Mutational analysis of a nanobody against an EthD domain-containing protein

The target, an EthD domain-containing protein from Mesorhizobium sp. 131-2-1, has the sequence: MAKMLVIYKTPADPEAFDRHYFEVHVPLAKKLPGLRRYDISRRPIIKRSAGEMPYLVGTLYFDSLADMQSAFATEIGIACAADRRILAPGDDDLTMLLFDVDEV

The starting nanobody has the sequence: QVQLQESGGGLVQAGGSLRLTCALSERIDSMYLVGWFRQPPGKEREFVASLLWKTGFTHYTDSVKGRFTISRDNAENTLYLQMNSLKTEDTAVYYCAAGSVLSFLNLRTIEYWGQGTQVTVSS

The two are predicted to dock like this:
């Protein structure tokens, strides 16, 4: 199993972010081929460390990094990545973590 | 190992056209994205257009749709950006880029970059 964690900072306009996220981004991302699960953090997020508070954490689940690669090589995948840039235009507006998962 | 070299930049009047060329030094993985990014004066580098090498599927940032066309010549191993109806806000250094689809999710992870070519659009 592989995950993509998308950790957004507080946007300049949170109401506009939420409208676009739920009305446009999420429905588009749910069309990703091979996507097994998609969930998000519920507010408030409890943070047990120093540093900047995340606004929203999204998690996308795939069977492998290879399947994730294949999903983002499709027309839907490219459109989804481009729509993400509307939500967080700068690379510093979010953190993205992509990894395979072991169950312990 | 893949080297990218841009050319075709210059000074042009608003409403004019330019065609940028990016020569790739060797063949790339057919599942790679290739694309154009730009860095306007005093701003961060931003996405302009991409093309999936295998299928020719393209994507554009909203501000250039209908004005810019990304294309490739597989035989010449070359990427193009045709820029029409240029505006002063298109002034930037334009960069060619190539990498896996996942590498294109973040500028810092894109595998190959060209050196950039200056495009200046005067009013």

The site combines a helical stretch of the target, from Gln69 to Arg85, with strand residues Met96 and Leu98 and a loop bearing Asp91 and Asp92. The starting nanobody meets the helical stretch mainly through CDR2 and CDR3, and CDR3 also reaches the strand and loop. Numbering is sequential along each chain rather than by an antibody scheme. All structures and outcomes reflect a prediction model's view of the interface, not laboratory measurements. Each step mutates the baseline, the best nanobody so far.

1. Met31 to Asn, Leu52 to Val and Leu102 to Phe give what is expected to be a much weaker binder. In the baseline, Leu52 rests on target Ala73, and Leu102 on target Met68, Gln69, Phe72 and Leu98. The variant cannot be placed reliably, so the cause is unclear.

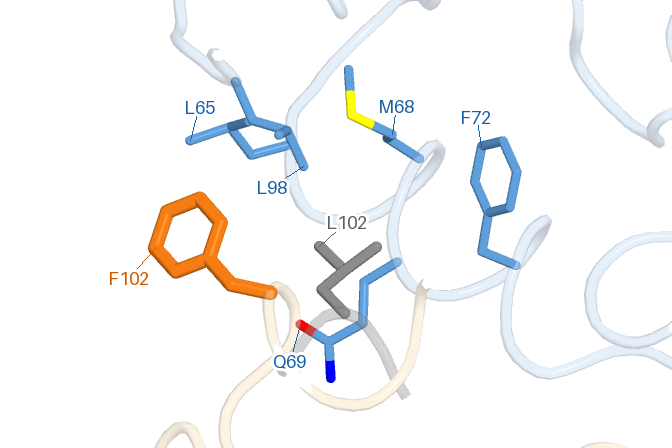
Leu102 to Phe near target Met68, Gln69, Phe72 and Leu98, with the old side chain gray, the new one orange and target residues blue. The close-ups each come from a single predicted structure, whose polar contacts are dashed; the description keeps to bonds found in a majority of the models.

2. For Leu33 to Phe, Phe104 to Tyr and Arg108 to Asn, the predicted effect is strongly negative. Leu33 and Arg108 originally only graze the target, while the Phe104 backbone hydrogen-bonds to target Arg85. No dependable model emerges to explain the loss.

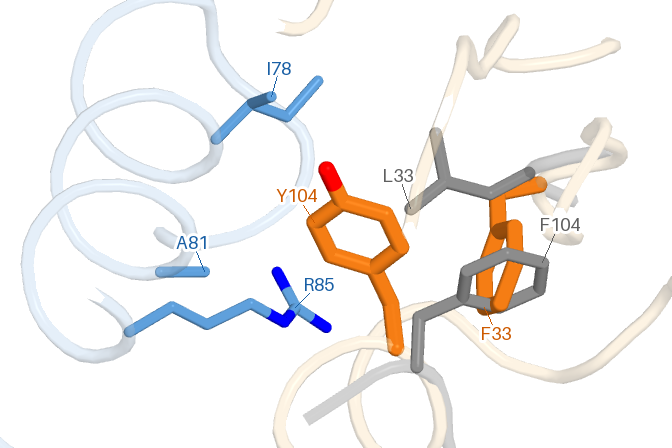
Phe104 to Tyr and Leu33 to Phe, with target Ile78, Ala81 and Arg85.

3. With His59 to Trp, Leu105 to Val and Arg108 to Asn, the nanobody is expected to bind far more weakly. Tryptophan may crowd target Ile78 and Ala82, and valine may fall short of target Met96, but the binding geometry is too uncertain to tell.

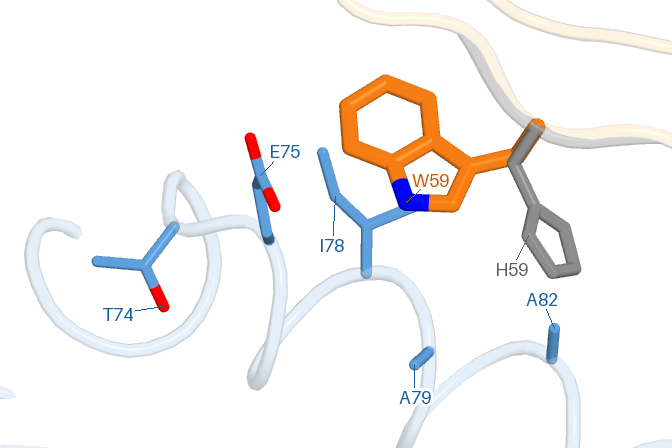
His59 to Trp, laid onto the baseline pose, near target Ile78, Ala79 and Ala82.

4. Pairing Leu52 to Val with Leu105 to Phe has a large negative predicted effect. Both leucines cover nonpolar target residues, Ala73 and Met96 respectively. Without a trustworthy complex, the effects of shortening one and enlarging the other cannot be separated.

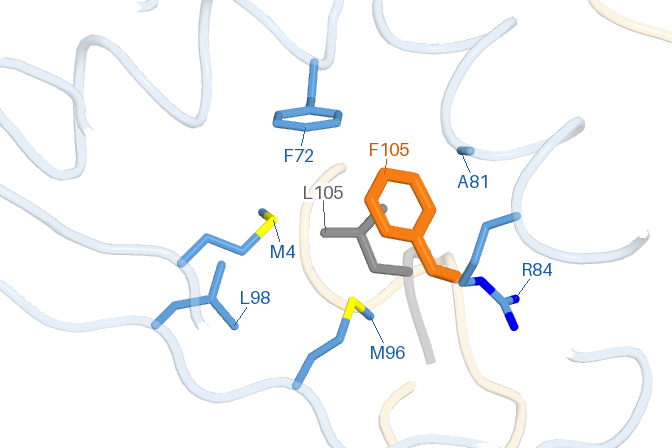
Leu105 to Phe among target Phe72, Ala81, Arg84 and Met96.

5. Met31 to Arg, Val34 to Leu and Leu107 to Pro are expected to make a weaker binder. The Leu107 backbone hydrogen-bonds to target Asp91, and proline has no amide hydrogen to donate. The variant's placement is doubtful, however, and the CDR1 mutations could also be responsible.

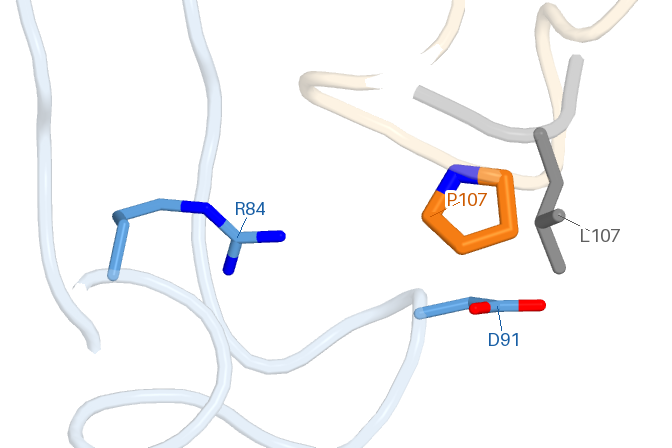
Leu107 to Pro beside target Arg84 and Asp91.

6. The predicted effect of Val101 to Ile with Leu102 to Phe is negative. Both enlarge CDR3 side chains lying against target Phe72. Crowding in this background is conceivable, although no credible pose shows it.

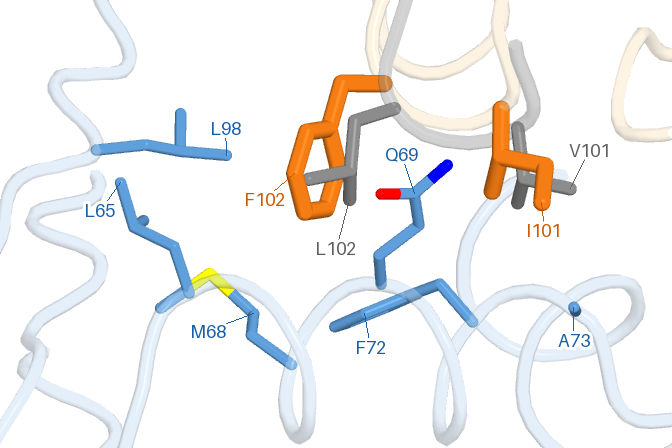
Leu102 to Phe and Val101 to Ile around target Gln69, Phe72, Ala73 and Leu98.

7. Leu33 to Thr and Leu107 to Phe leave predicted binding essentially unchanged. Thr33 loses a faint contact with target Ile78, while Phe107 keeps the leucine's packing and backbone bond to target Asp91. That interaction seems to depend little on which of these side chains is present. The starting design remains the baseline.

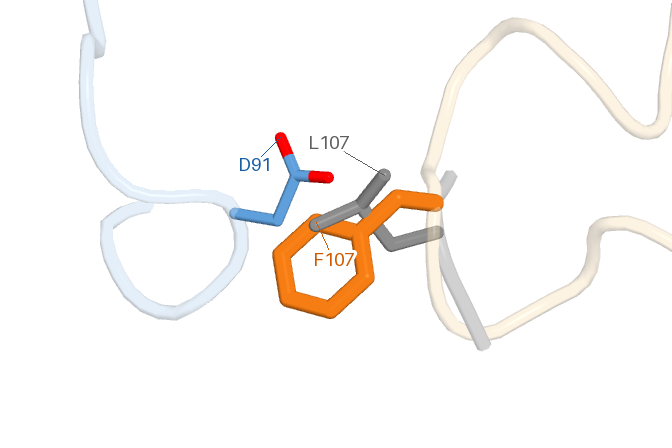
Leu107 to Phe next to target Asp91.

8. Thr55 to Asn, Leu102 to Phe and Leu105 to Phe yield what is expected to be a stronger binder, which becomes the baseline. Phe102 keeps the leucine's contacts and also reaches target Met4. Phe105 leaves target Arg84 and Met96 to lie along Ile78, Ala81, Ala82 and Arg85, its backbone replacing that of Phe104 in bonding to Arg85. Asn55 only brushes target Ala73. The rings plausibly fill the nonpolar surface better, yet each appeared in earlier losing variants, so the combination seems to matter.

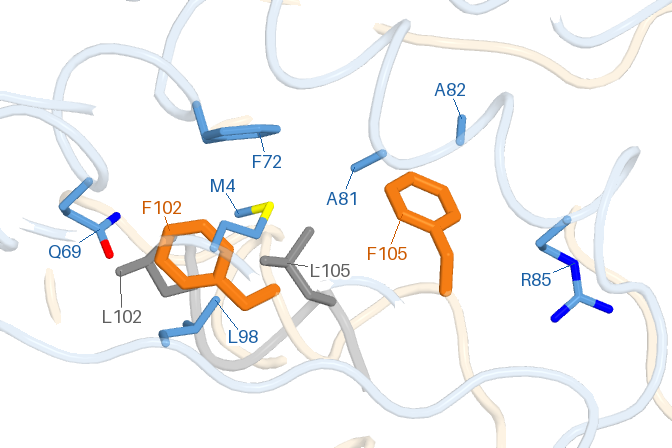
Leu102 to Phe and Leu105 to Phe, with target Met4, Phe72, Ala81, Ala82, Arg85 and Leu98.

9. For Leu107 to Pro and Arg108 to Val, the predicted effect is positive, and both are carried forward. Position 107 gives up its backbone bond to target Asp91. Val108 still touches Asp91 but lacks the salt bridge that arginine makes to target Asp92 in the previous baseline. Meanwhile, the nanobody's Asn106 gains a hydrogen bond to target Arg85. Proline may stiffen the loop in a useful shape, although its contribution is not isolated.

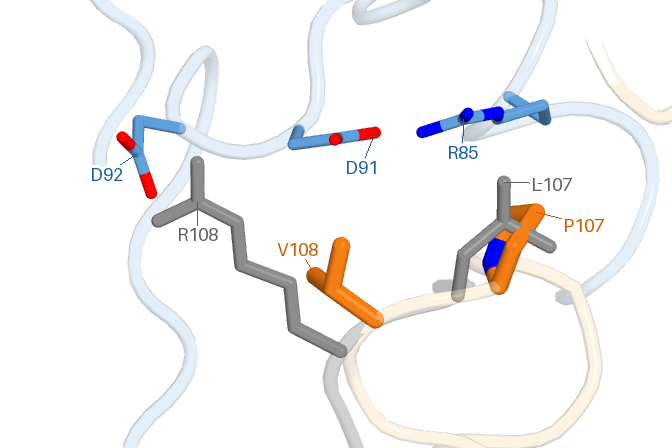
Arg108 to Val and Leu107 to Pro near target Arg85, Asp91 and Asp92.

10. A variant with Leu52 to Phe, Phe57 to Arg and Val108 to Tyr is expected to be a far weaker binder. Arginine might complement nearby target Glu75, while a ring might overfill the space Leu52 occupies against target Ala73 and Ile78. Neither idea can be checked, since the modelled arrangement is unreliable.

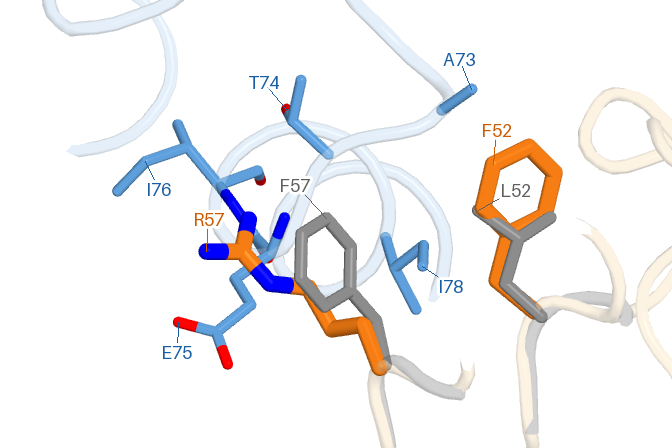
Phe57 to Arg and Leu52 to Phe, laid onto the baseline pose, near target Ala73, Glu75 and Ile78.

11. Phe105 to Tyr, Asn106 to Ser and Pro107 to Val have a strongly negative predicted effect. Tyr105 keeps the backbone bond to target Arg85 but loses target Ile78. The shorter Ser106 forfeits both hydrogen bonds of asparagine, to target Arg85 and the Asp91 backbone. Val107, like proline, scarcely meets the target. The lost packing and bonds probably account for much of the decline.

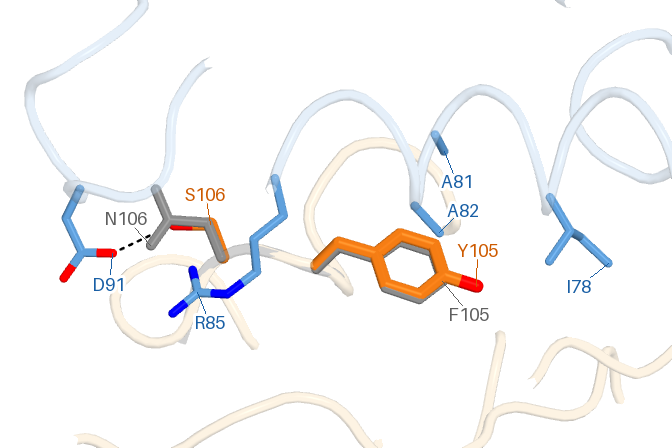
Phe105 to Tyr and Asn106 to Ser, with target Ile78, Ala81, Ala82, Arg85 and Asp91.

12. With Phe57 to Val, Val101 to Ile and Thr109 to Arg, the nanobody is expected to be a stronger binder, and it becomes the baseline. Val57 keeps target Glu75 and trades Thr74 for Ile78, while Ile101 keeps target Phe72 and trades Ile78 for Ala73. Arg109 forms a salt bridge with target Asp92, where threonine had no stable contact. The nanobody's Asn55 also now hydrogen-bonds to the target Ala73 backbone. Better packing and charge pairing may both contribute.

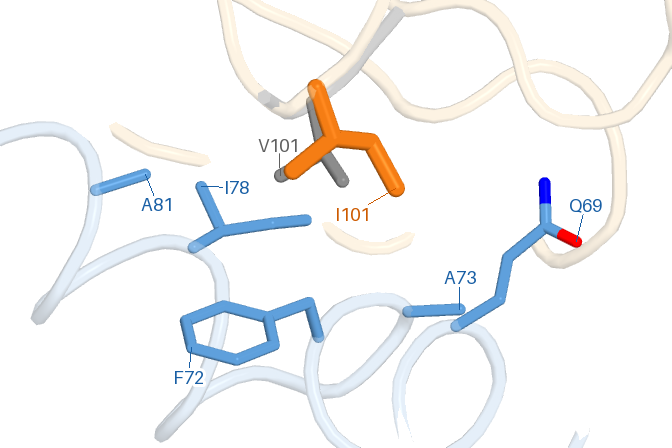
Val101 to Ile among target Phe72, Ala73 and Ile78.

13. The predicted effect of Met31 to Leu with Val108 to Arg is negative. The flexible methionine spans target Gln69 and Ala73, whereas the branched leucine reaches only Gln69. Arg108 adds a salt bridge to target Asp91, showing that an extra charge pair does not guarantee a predicted gain.

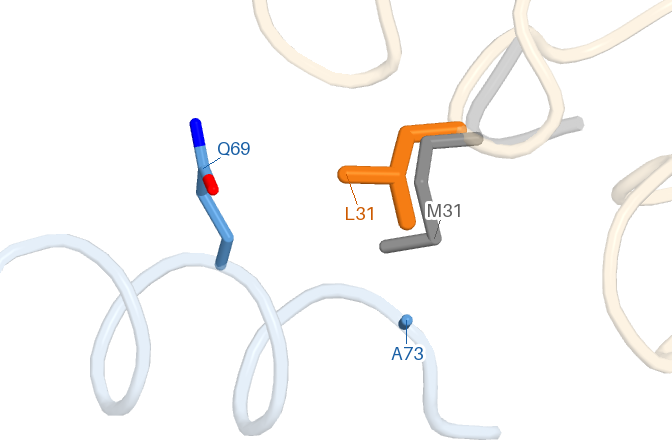
Met31 to Leu beside target Gln69 and Ala73.

14. Met31 to Leu, Ser103 to Leu and Val108 to Arg are expected to make a much weaker binder. Only Leu103 distinguishes this variant from the last, and like serine it has no lasting target contact. The nanobody's Asn106 loses its bond to the target Asp91 backbone, suggesting that Leu103 acts indirectly by disturbing CDR3.

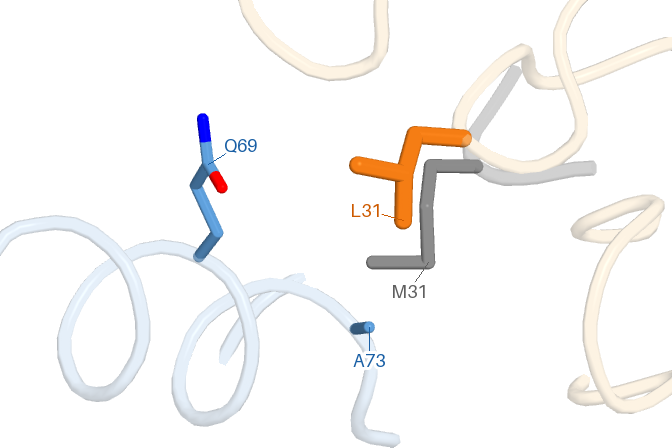
Met31 to Leu, with target Gln69 and Ala73.

15. For Leu52 to Lys, Phe102 to Tyr and Asn106 to Tyr, the predicted effect is large and negative. The mutations bring a charge to target Ala73 and Ile78 and a hydroxyl toward target Met4, Phe72, Met96 and Leu98, and they remove the bonding amide at 106. Any could be costly, but no convincing complex distinguishes them.

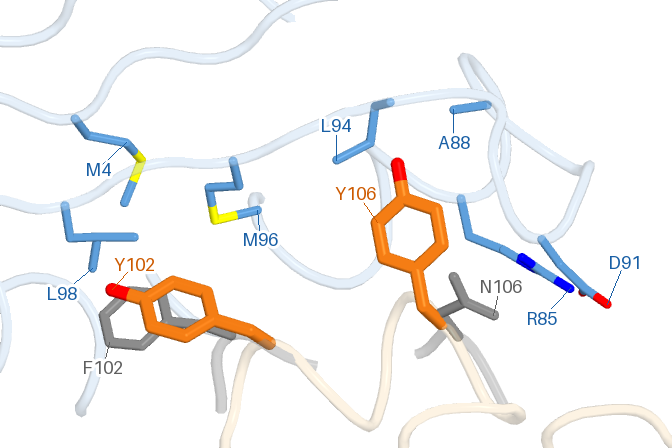
Phe102 to Tyr and Asn106 to Tyr, laid onto the baseline pose, near target Met4, Arg85, Asp91, Met96 and Leu98.

16. Leu52 to Arg with Ile101 to Leu is expected to give a far weaker binder. Again a charge replaces a nonpolar contact at 52, while leucine alters the branching against target Phe72 and Ala73. The pose is uncertain, so a poorly accommodated charge remains an inference.

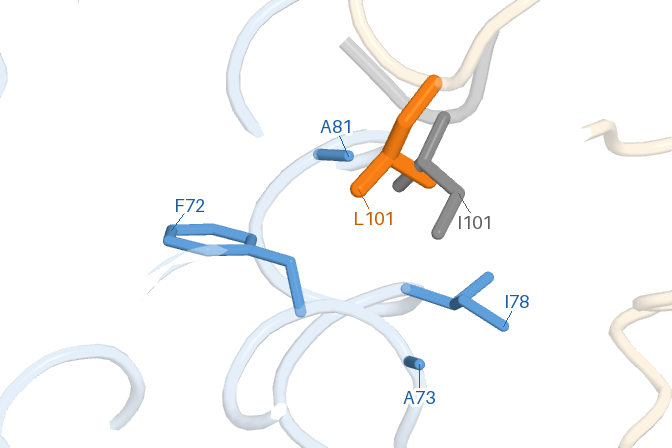
Ile101 to Leu, laid onto the baseline pose, near target Phe72, Ala73 and Ile78.

17. Combining Leu52 to Val, Ser103 to Leu and Val108 to Arg has a strongly negative predicted effect. Val52 still touches target Ala73 and Ile78, Leu103 stays clear, and Arg108 pairs with target Asp91. However, the nanobody's Met31, Val57 and His59 lose target Ala73, Ile78 and Ala79 respectively, suggesting a looser fit along the helix.

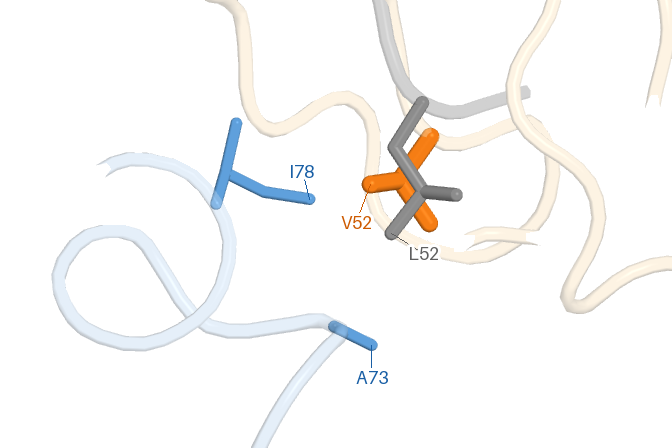
Leu52 to Val against target Ala73 and Ile78.

18. Leu52 to Val, Ser100 to Asp and Val108 to Arg are expected to produce a weaker binder. Position 100 makes no persistent contact before or after. The same helix contacts disappear as in step 17, although the nanobody's Ile101 gains target Ile78. The shorter Val52 may underlie these shared losses, and the milder decline is consistent with a separate cost for Leu103.

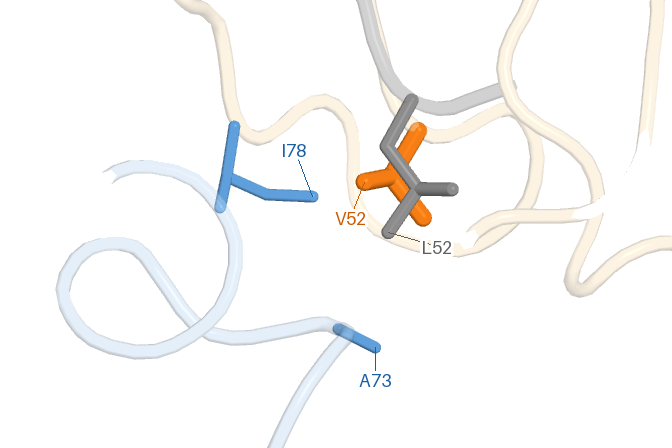
Leu52 to Val, with target Ala73 and Ile78.

The best design is that of step 12, which accumulates the mutations of steps 8, 9 and 12. Its interface is modelled with confidence, and it is expected to be a much stronger binder than the starting nanobody. Its sequence is: QVQLQESGGGLVQAGGSLRLTCALSERIDSMYLVGWFRQPPGKEREFVASLLWKNGVTHYTDSVKGRFTISRDNAENTLYLQMNSLKTEDTAVYYCAAGSIFSFFNPVRIEYWGQGTQVTVSS

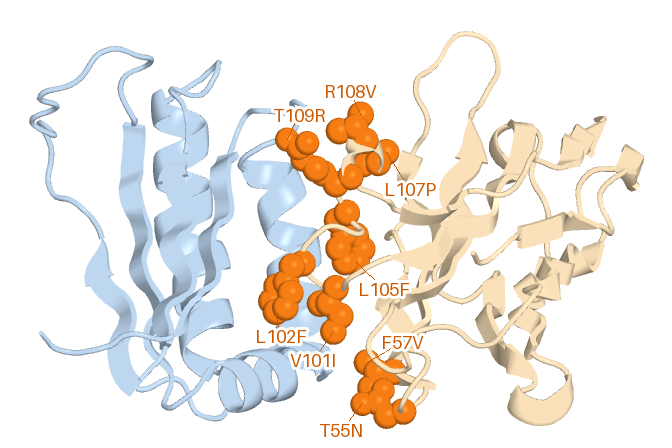
The final complex, with the target pale blue, the nanobody pale orange and side chains that differ from the start as orange spheres.

The predictions favor a closely fitted nonpolar surface with a polar edge. On the nanobody, Phe102 covers target Met4, Phe72, Met96 and Leu98, and Phe105 covers Ile78, Ala81 and Ala82. Met31, Leu52, Val57 and Ile101 supply aliphatic packing around target Ala73 and Ile78, with His59 alongside. At the edge, the favored design uses the amides of Asn55 and Asn106 to bond to target Ala73, Arg85 and Asp91, and Arg109 to pair with target Asp92, following a compact Pro107 and Val108.

The predictions disfavor leucine at 103, and every variant replacing Leu52, Met31 or Asn106, adding a hydroxyl to Phe102 or Phe105, or restoring Arg108 fares worse. Because these mutations come in groups, and several retained ones first appear in losing variants, the preferences apply most securely to the combination as a whole.